The target is the ATP-dependent Clp protease proteolytic subunit from Rhizobiaceae.

Target sequence: MATAYIYFGRPINLDTSTSFMKAVHTLMGQNGGKLSNGEPAYLWDTLRVSIASGGGDVVAGFALYNEMTSTDVTFHTHNAAAVDSVALLPFLAGIRRTASRYSGFLLHQMTWTFPFTGQTRTQIADVTGWLGNYDHVMAQVIAERTDISFDDAQLMMRNGANLTPQQALECGVIHAIENPTKPRDAATWQV

Starting nanobody, numbered sequentially along its chain: QVQLQESGGGLVQAGGSLRLSCAASGTTLRNYRAGWYRQAPGKEREFVATIWGPSLTLYADSVKGRFTISRDNAKNTVYLQMNSLKPEDTAVYYCAVGDRSVKDLLYWGQGTQVTVSS

Here is the predicted structure of the unmutated complex.
Amino acid sequence: MATAYIYFGRPINLDTSTSFMKAVHTLMGQNGGKLSNGEPAYLWDTLRVSIASGGGDVVAGFALYNEMTSTDVTFHTHNAAAVDSVALLPFLAGIRRTASRYSGFLLHQMTWTFPFTGQTRTQIADVTGWLGNYDHVMAQVIAERTDISFDDAQLMMRNGANLTPQQALECGVIHAIENPTKPRDAATWQV
Amino acid sequence: QVQLQESGGGLVQAGGSLRLSCAASGTTLRNYRAGWYRQAPGKEREFVATIWGPSLTLYADSVKGRFTISRDNAKNTVYLQMNSLKPEDTAVYYCAVGDRSVKDLLYWGQGTQVTVSS
């Protein structure tokens, strides 16, 4: 089984999510060909993504989740230090999920940054509805991918739950606590 | 067949403590979430506490800091320690256990009455 390694240590936004998916598509395009260093490309049936991110843009996060779950490639995701908020989305796209011993997960409700310009009551209400929809879908993703029920996910998000690796293991956010094991000469990409 | 037997309910004065137990048969609790719910007369059943494994717990705001959920996998039993009880805690308390093979399926006990007198 050949595994390619990607390190995602940046905030989630349009640029970083695009860079990640470009790395994925580049690796997929190299299957059966040659790597940039001239070595024969091996069949990549698994991409291991080590993530250390405090989250970011909710739309970019859901785009990552939807893209990762729609590809033919198997993702193994690893929490290298922090998988917080929106970063949980690309993390939960992994079918095998792990975390380093000294890492953590932060679940909280989505936020909106208002511009300094004036906002009407209707515009504020629309943002509230928009946030509610994304909170709902985030809780759905958590419930689909973990042992946390939808209602418990909503309560954890409202409370700003901070999970240790052991707690994440207990509720199915991860499948194992392990340190990263990457061969010294494994192909790696950084986002 | 999963069966749950609650015990430990009763009458207690406000400020007092009770410990509820929920013994499971027909399954092993160590791999599943377990929880407590309660229903006061004329009200809908409400969430009290959930536990996954030995350490991850979740509490309703109304009981946080006063109630503690725990489990003893060797005894296949889930506990609810209730301290600083208030008259509004009066309800029938139900144990519930999630089935790992059907993630959202909950098995329910028959309930135990807790009455807190002022």

All structures and substitution effects described here come from computational predictions, not measurements.

Problem: The binder's Gly98, in CDR3, has no steady contact with the target. What does G98R do?

Solution: It is predicted to stabilize the complex and is carried forward. Arg98 rests against the target's Asp147 and forms a salt bridge, so charge pairing probably helps. The binder's Arg33 also gains a salt bridge to target Asp152, and its Leu56 reaches target Met156.

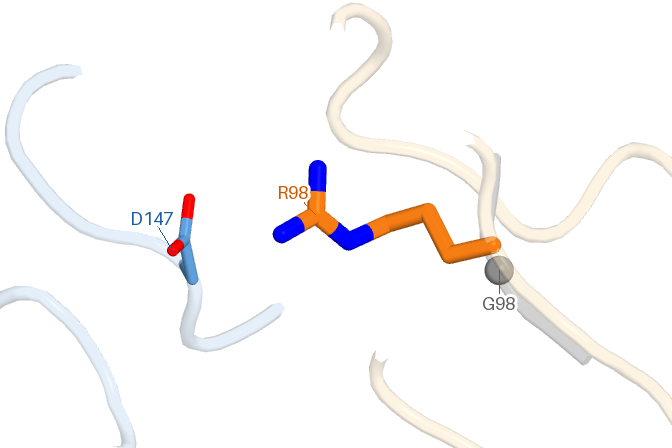
G98R beside Asp147, with the old residue gray, the new side chain orange and the target blue. These views use one predicted model apiece and draw its polar contacts as dashes; the text counts only contacts that most of the models share.

Problem: In CDR2, Gly53 grazes the target's Glu170, while Leu56 lies against Met156, Gln167 and Cys171 and makes a backbone hydrogen bond to Glu170. How does G53K+L56D fare?

Solution: Predicted binding is far weaker, and the pair is dropped. No reliable pose emerges, but aspartate plausibly suits neither the greasy Met156 nor the acidic Glu170.

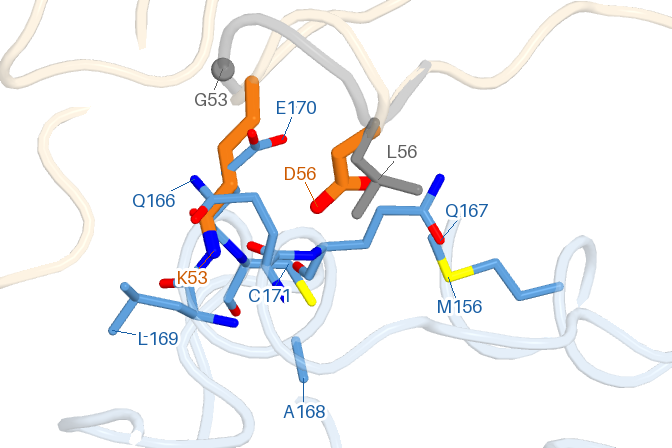
G53K+L56D laid onto the earlier pose, near target Met156, Gln167, Glu170 and Cys171.

Problem: The binder's Gly53 brushes target Glu170, Arg98 pairs with Asp147, and Lys103 hydrogen-bonds to the Thr146 backbone. What follows from G53H+R98Y+K103V?

Solution: The variant is a much poorer predicted binder and is discarded. It cannot be placed with confidence. Removing positive charges beside an acidic surface may hurt, as may added bulk at position 53.

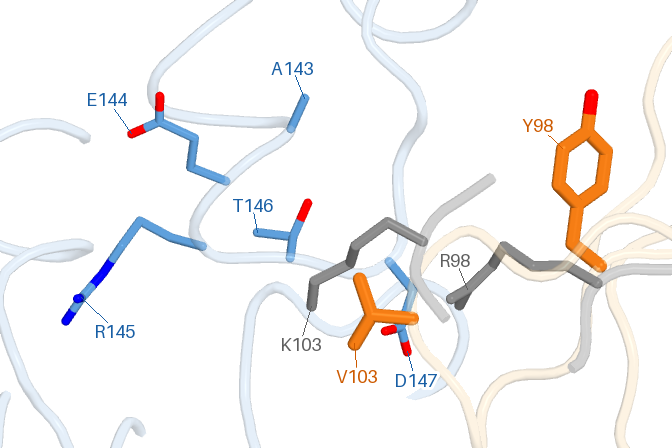
R98Y and K103V beside the target stretch from Ala143 to Asp147.

Problem: Arg33 in CDR1 forms a salt bridge with target Asp152, and Pro54 in CDR2 leans on Glu170. What happens with R33M+P54I?

Solution: This step is predicted to destabilize the complex greatly, so the G98R design stays. With the pose uncertain, contacts cannot show which substitution is responsible.

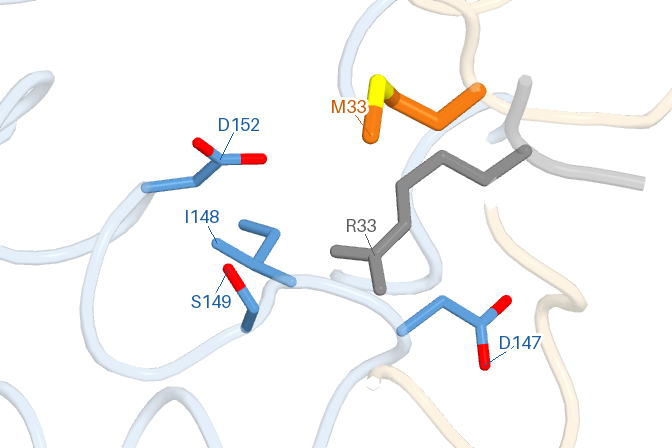
R33M near target Asp147, Ile148, Ser149 and Asp152.

Problem: Trp52 in CDR2 covers the target's Ile148, Asp152, Met156, Glu170 and Cys171 and hydrogen-bonds to the Asp147 backbone. Neighboring Gly53 skims Glu170, and Ser55 hydrogen-bonds to Gln167 and Glu170. What does W52R+G53E+S55R do?

Solution: The variant is predicted to bind far more weakly and is set aside. It has no dependable pose. Although the site is acidic, arginine probably cannot replace a broad ring against nonpolar side chains, and the other substitutions may add to the cost.

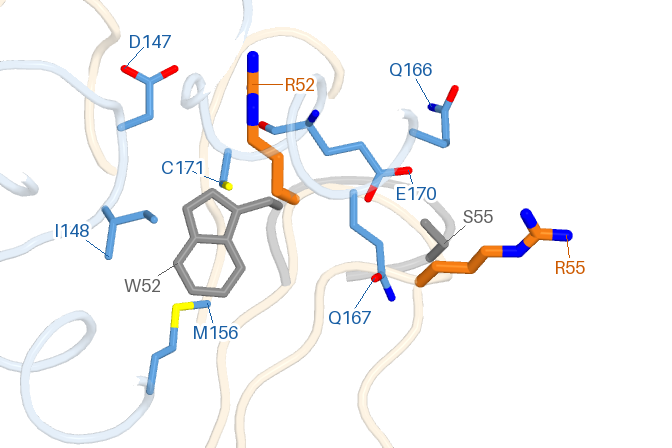
W52R and S55R laid onto the earlier pose, near target Ile148, Met156, Glu170 and Cys171.

Problem: The binder's Trp52 still spans the patch around target Ile148 and Cys171, Pro54 touches Glu170, and Leu105 in CDR3 has no lasting contact. How does W52Y+P54N+L105F compare?

Solution: Predicted binding is stronger, making this the best design so far. Tyr52 keeps a ring against Ile148, Asp152 and Cys171 and hydrogen-bonds to Asp152 and the Ser149 backbone. Asn54 makes a backbone hydrogen bond to Glu170, while Phe105 finds no steady partner. The binder's Arg98 trades its Asp147 salt bridge for a bond to that residue's backbone, and its Leu58 leaves target Leu155. The new hydrogen bonds may explain the gain, though no substitution is isolated.

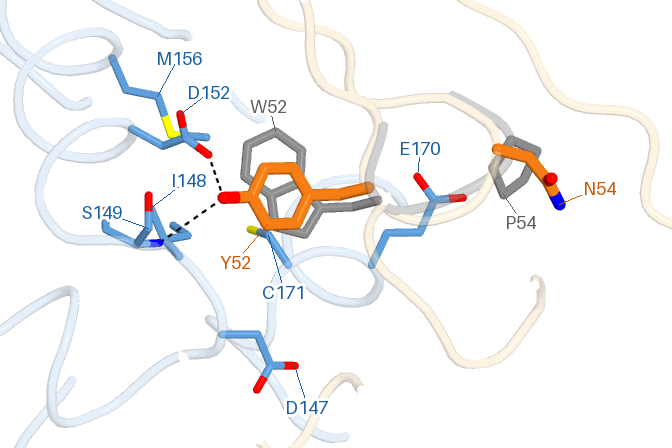
W52Y and P54N with target Ile148, Ser149, Asp152, Glu170 and Cys171.

Problem: The binder's Tyr52 now combines that packing with bonds to target Ser149 and Asp152, and Leu56 nestles among Met156, Leu163, Gln167 and Cys171. What comes of Y52N+L56I?

Solution: The pair is predicted to weaken binding sharply and is rejected. No trustworthy pose results. Asparagine is probably too small to replace the ring, and isoleucine's branching may fit less well than leucine's.

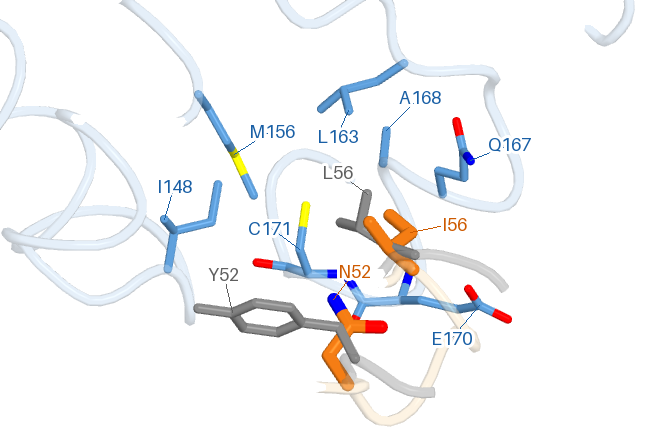
Y52N+L56I laid onto the earlier pose, near target Ile148, Met156, Leu163 and Cys171.

Problem: In CDR2, Gly53 lightly touches target Glu170, Asn54 makes a backbone hydrogen bond to it, and Leu58 rests on Asp152 and Met156. What does G53F+N54V+L58F do?

Solution: It gives a far poorer predicted binder and is not kept. The placement is uncertain, so crowding by bulkier or branched side chains is only a guess.

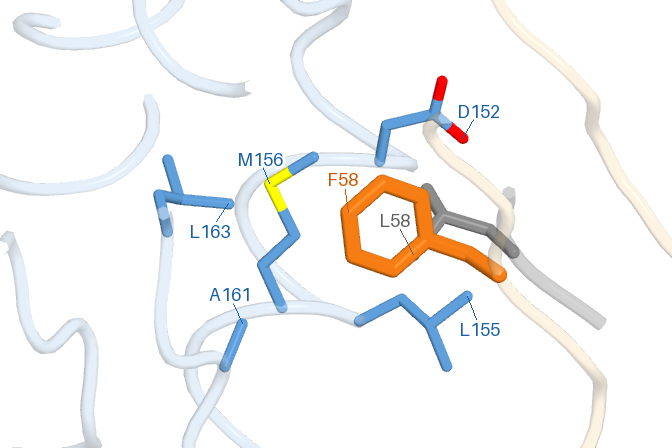
L58F near target Asp152, Leu155, Met156 and Leu163.

Problem: The binder's Ser55 hydrogen-bonds to target Glu170 through both backbone and side chain, while Asp104 in CDR3 has no regular partner. How does S55T+D104E fare?

Solution: The variant is predicted to bind more tightly, and both substitutions are kept. Thr55 preserves the hydrogen bonds and adds packing against Glu170, plausibly through its extra methyl group. Glu104 makes no steady contact. The binder's Arg33 shifts its salt bridge from Asp152 to Asp147 and bonds to the Glu170 backbone, which may also contribute.

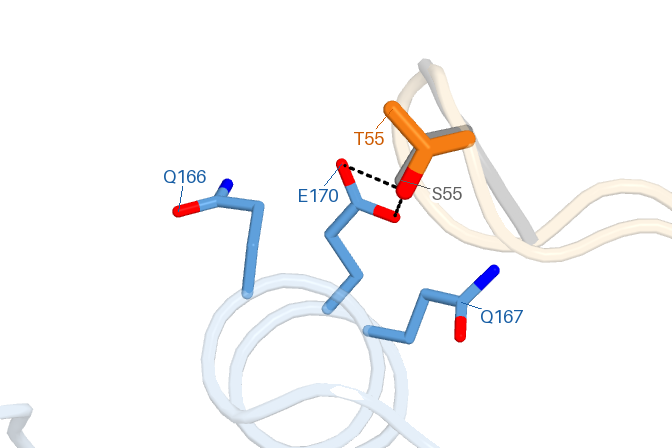
S55T beside target Gln166, Gln167 and Glu170.

Problem: The binder's Arg33 now engages target Asp147 and Glu170, whereas Asp99 in CDR3 touches nothing consistently. What is the effect of R33V+D99P?

Solution: The step is predicted to strengthen binding and yields the best design so far. Neither new residue holds a target contact. Instead, the binder's Arg100 gains hydrogen bonds to the backbones of Leu169 and Glu170, and its Thr50 meets Asp152, although Tyr52 loses packing against Glu170. The benefit looks indirect: proline may shape CDR3, or valine may leave room for Arg100.

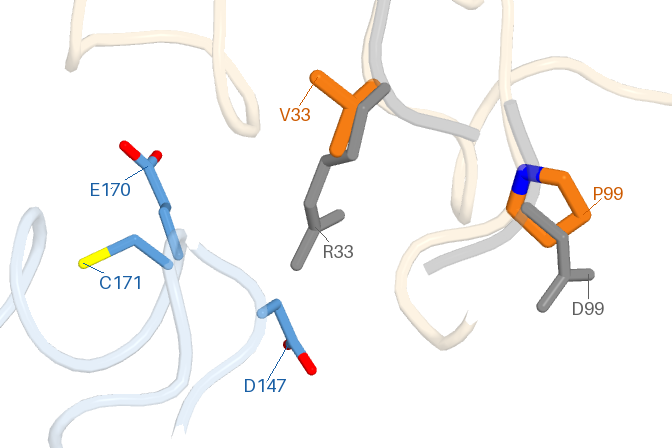
R33V+D99P with target Asp147, Glu170 and Cys171.

Problem: The binder's Thr50 touches target Asp152, and Tyr52 sits on Ile148 and Cys171 while bonding to Ser149 and Asp152. Lys103 lies along Ala143 and Asp147 to Ser149, bonding to the Ala143 and Thr146 backbones. What about T50S+Y52R+K103R?

Solution: Predicted binding is much weaker, and nothing is carried forward. No convincing pose is found. Losing the ring at position 52 is again a likely cause, though the milder substitutions are not cleared.

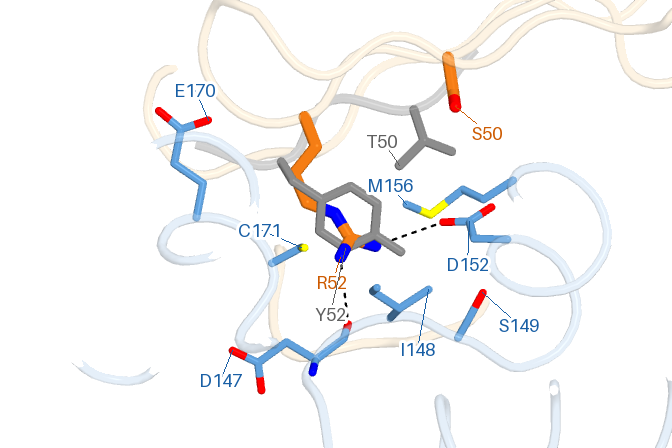
T50S and Y52R near target Ile148, Ser149, Asp152 and Cys171.

Problem: The binder's Tyr52 has those same contacts. Its Arg100 lies against target Asp147 and Glu170, forming a salt bridge with the former and bonding to the Leu169 and Glu170 backbones. What does Y52L+R100T do?

Solution: It is predicted to destabilize the complex and is dropped. Leu52 still touches Ile148 and Cys171, and Thr100 touches Asp147, but the polar links at both positions vanish. The binder's Leu56 also loses its backbone bond to Glu170, while Leu58 regains Leu155. Packing alone apparently cannot make up the difference.

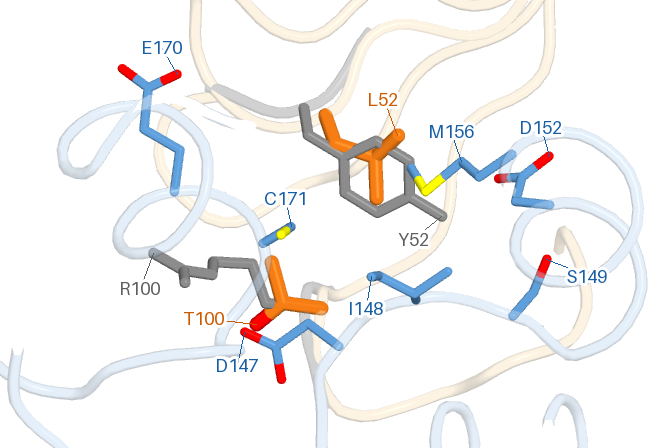
Y52L+R100T with target Asp147, Ile148, Asp152, Glu170 and Cys171.

Problem: Neither Arg30 in CDR1 nor Ser101 in CDR3 keeps a contact with the target. How does R30S+S101I compare?

Solution: Predicted binding is essentially unchanged, so the best design so far stays. Ser30 remains out of steady contact and Ile101 only grazes target Asp147, suggesting that both positions are peripheral.

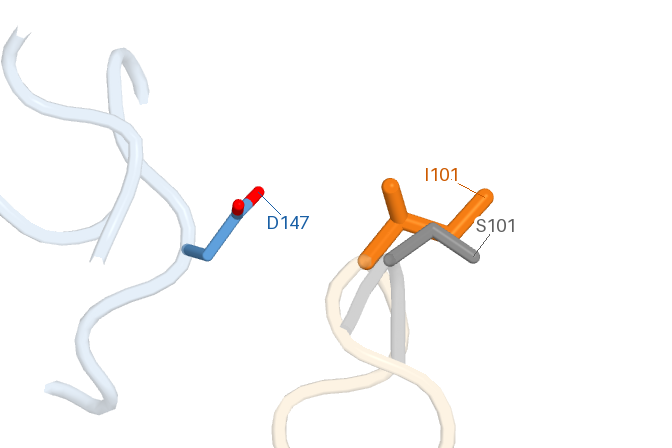
S101I beside target Asp147.

Problem: The binder's Leu58 sits against target Asp152 and Met156. What happens with L58W?

Solution: The variant is predicted to bind more weakly, and leucine is retained. Trp58 reaches Leu155, Met156, Asn159 and Ala161 but leaves Asp152. The large ring may fit less comfortably, though the contacts alone do not explain the loss.

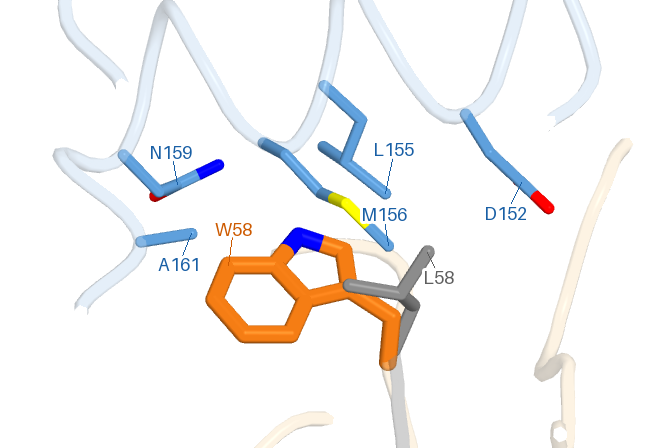
L58W with target Asp152, Leu155, Met156, Asn159 and Ala161.

Problem: The binder's Gly53 just reaches target Glu170, while Thr55 presses against it and hydrogen-bonds to both Gln167 and Glu170. What does G53F+T55P do?

Solution: It is predicted to weaken binding greatly and is discarded. Phe53 rests on Glu170, but Pro55 only brushes its partners. The binder's Leu56 loses packing against Gln167, as does Arg100 against Glu170. Proline has neither a backbone NH nor a hydroxyl, which probably explains the missing hydrogen bonds, and Phe53 may also distort the loop.

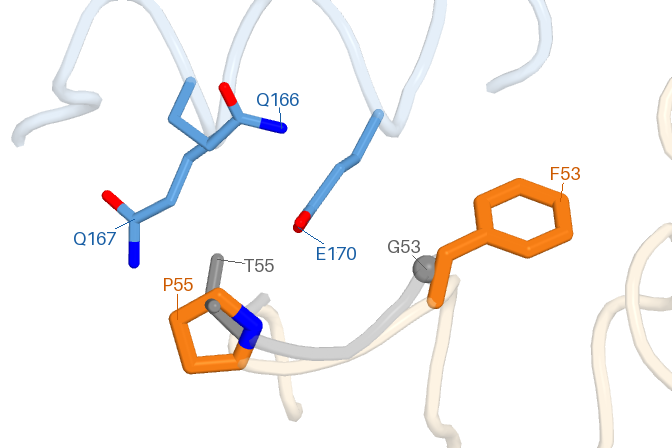
G53F+T55P beside target Gln166, Gln167 and Glu170.

The best design overall carries R33V+W52Y+P54N+S55T+G98R+D99P+D104E+L105F. It is a far better predicted binder than the starting nanobody, and its interface is modelled with confidence.

Final sequence: QVQLQESGGGLVQAGGSLRLSCAASGTTLRNYVAGWYRQAPGKEREFVATIYGNTLTLYADSVKGRFTISRDNAKNTVYLQMNSLKPEDTAVYYCAVRPRSVKEFLYWGQGTQVTVSS

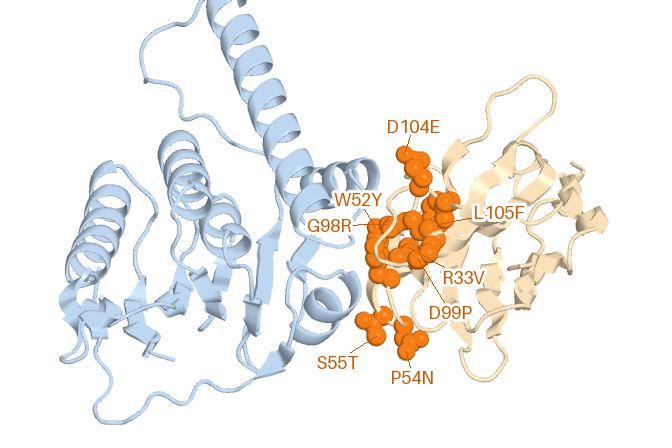
The final complex, with the target pale blue, the binder pale orange and side chains that differ from the start as orange spheres.

Against this target, the predictions favor a CDR2 that combines nonpolar packing with hydrogen bonds. Binder position 52 suits an aromatic ring, with tyrosine both covering target Ile148 and Cys171 and bonding to Ser149 and Asp152. Position 55 suits a small hydroxyl side chain such as threonine, which holds target Glu170 together with the backbone of binder residues 54 to 56. Leucines at 56 and 58 cover target Met156.

In CDR3, the predictions favor long, positive side chains, with Arg98, Arg100 and Lys103 surrounding target Asp147 and bonding to the target's backbone. The framework adds Phe47 against target Leu155 and Asp61 paired with Arg158, though neither is varied here.

The predictions disfavor tryptophan at 58 and variants that remove the ring at 52, replace Gly53 or Leu56, lose the hydroxyl at 55 or strip those positive charges from CDR3. Only G98R and L58W are tested alone, so the other preferences are inferences from combined substitutions.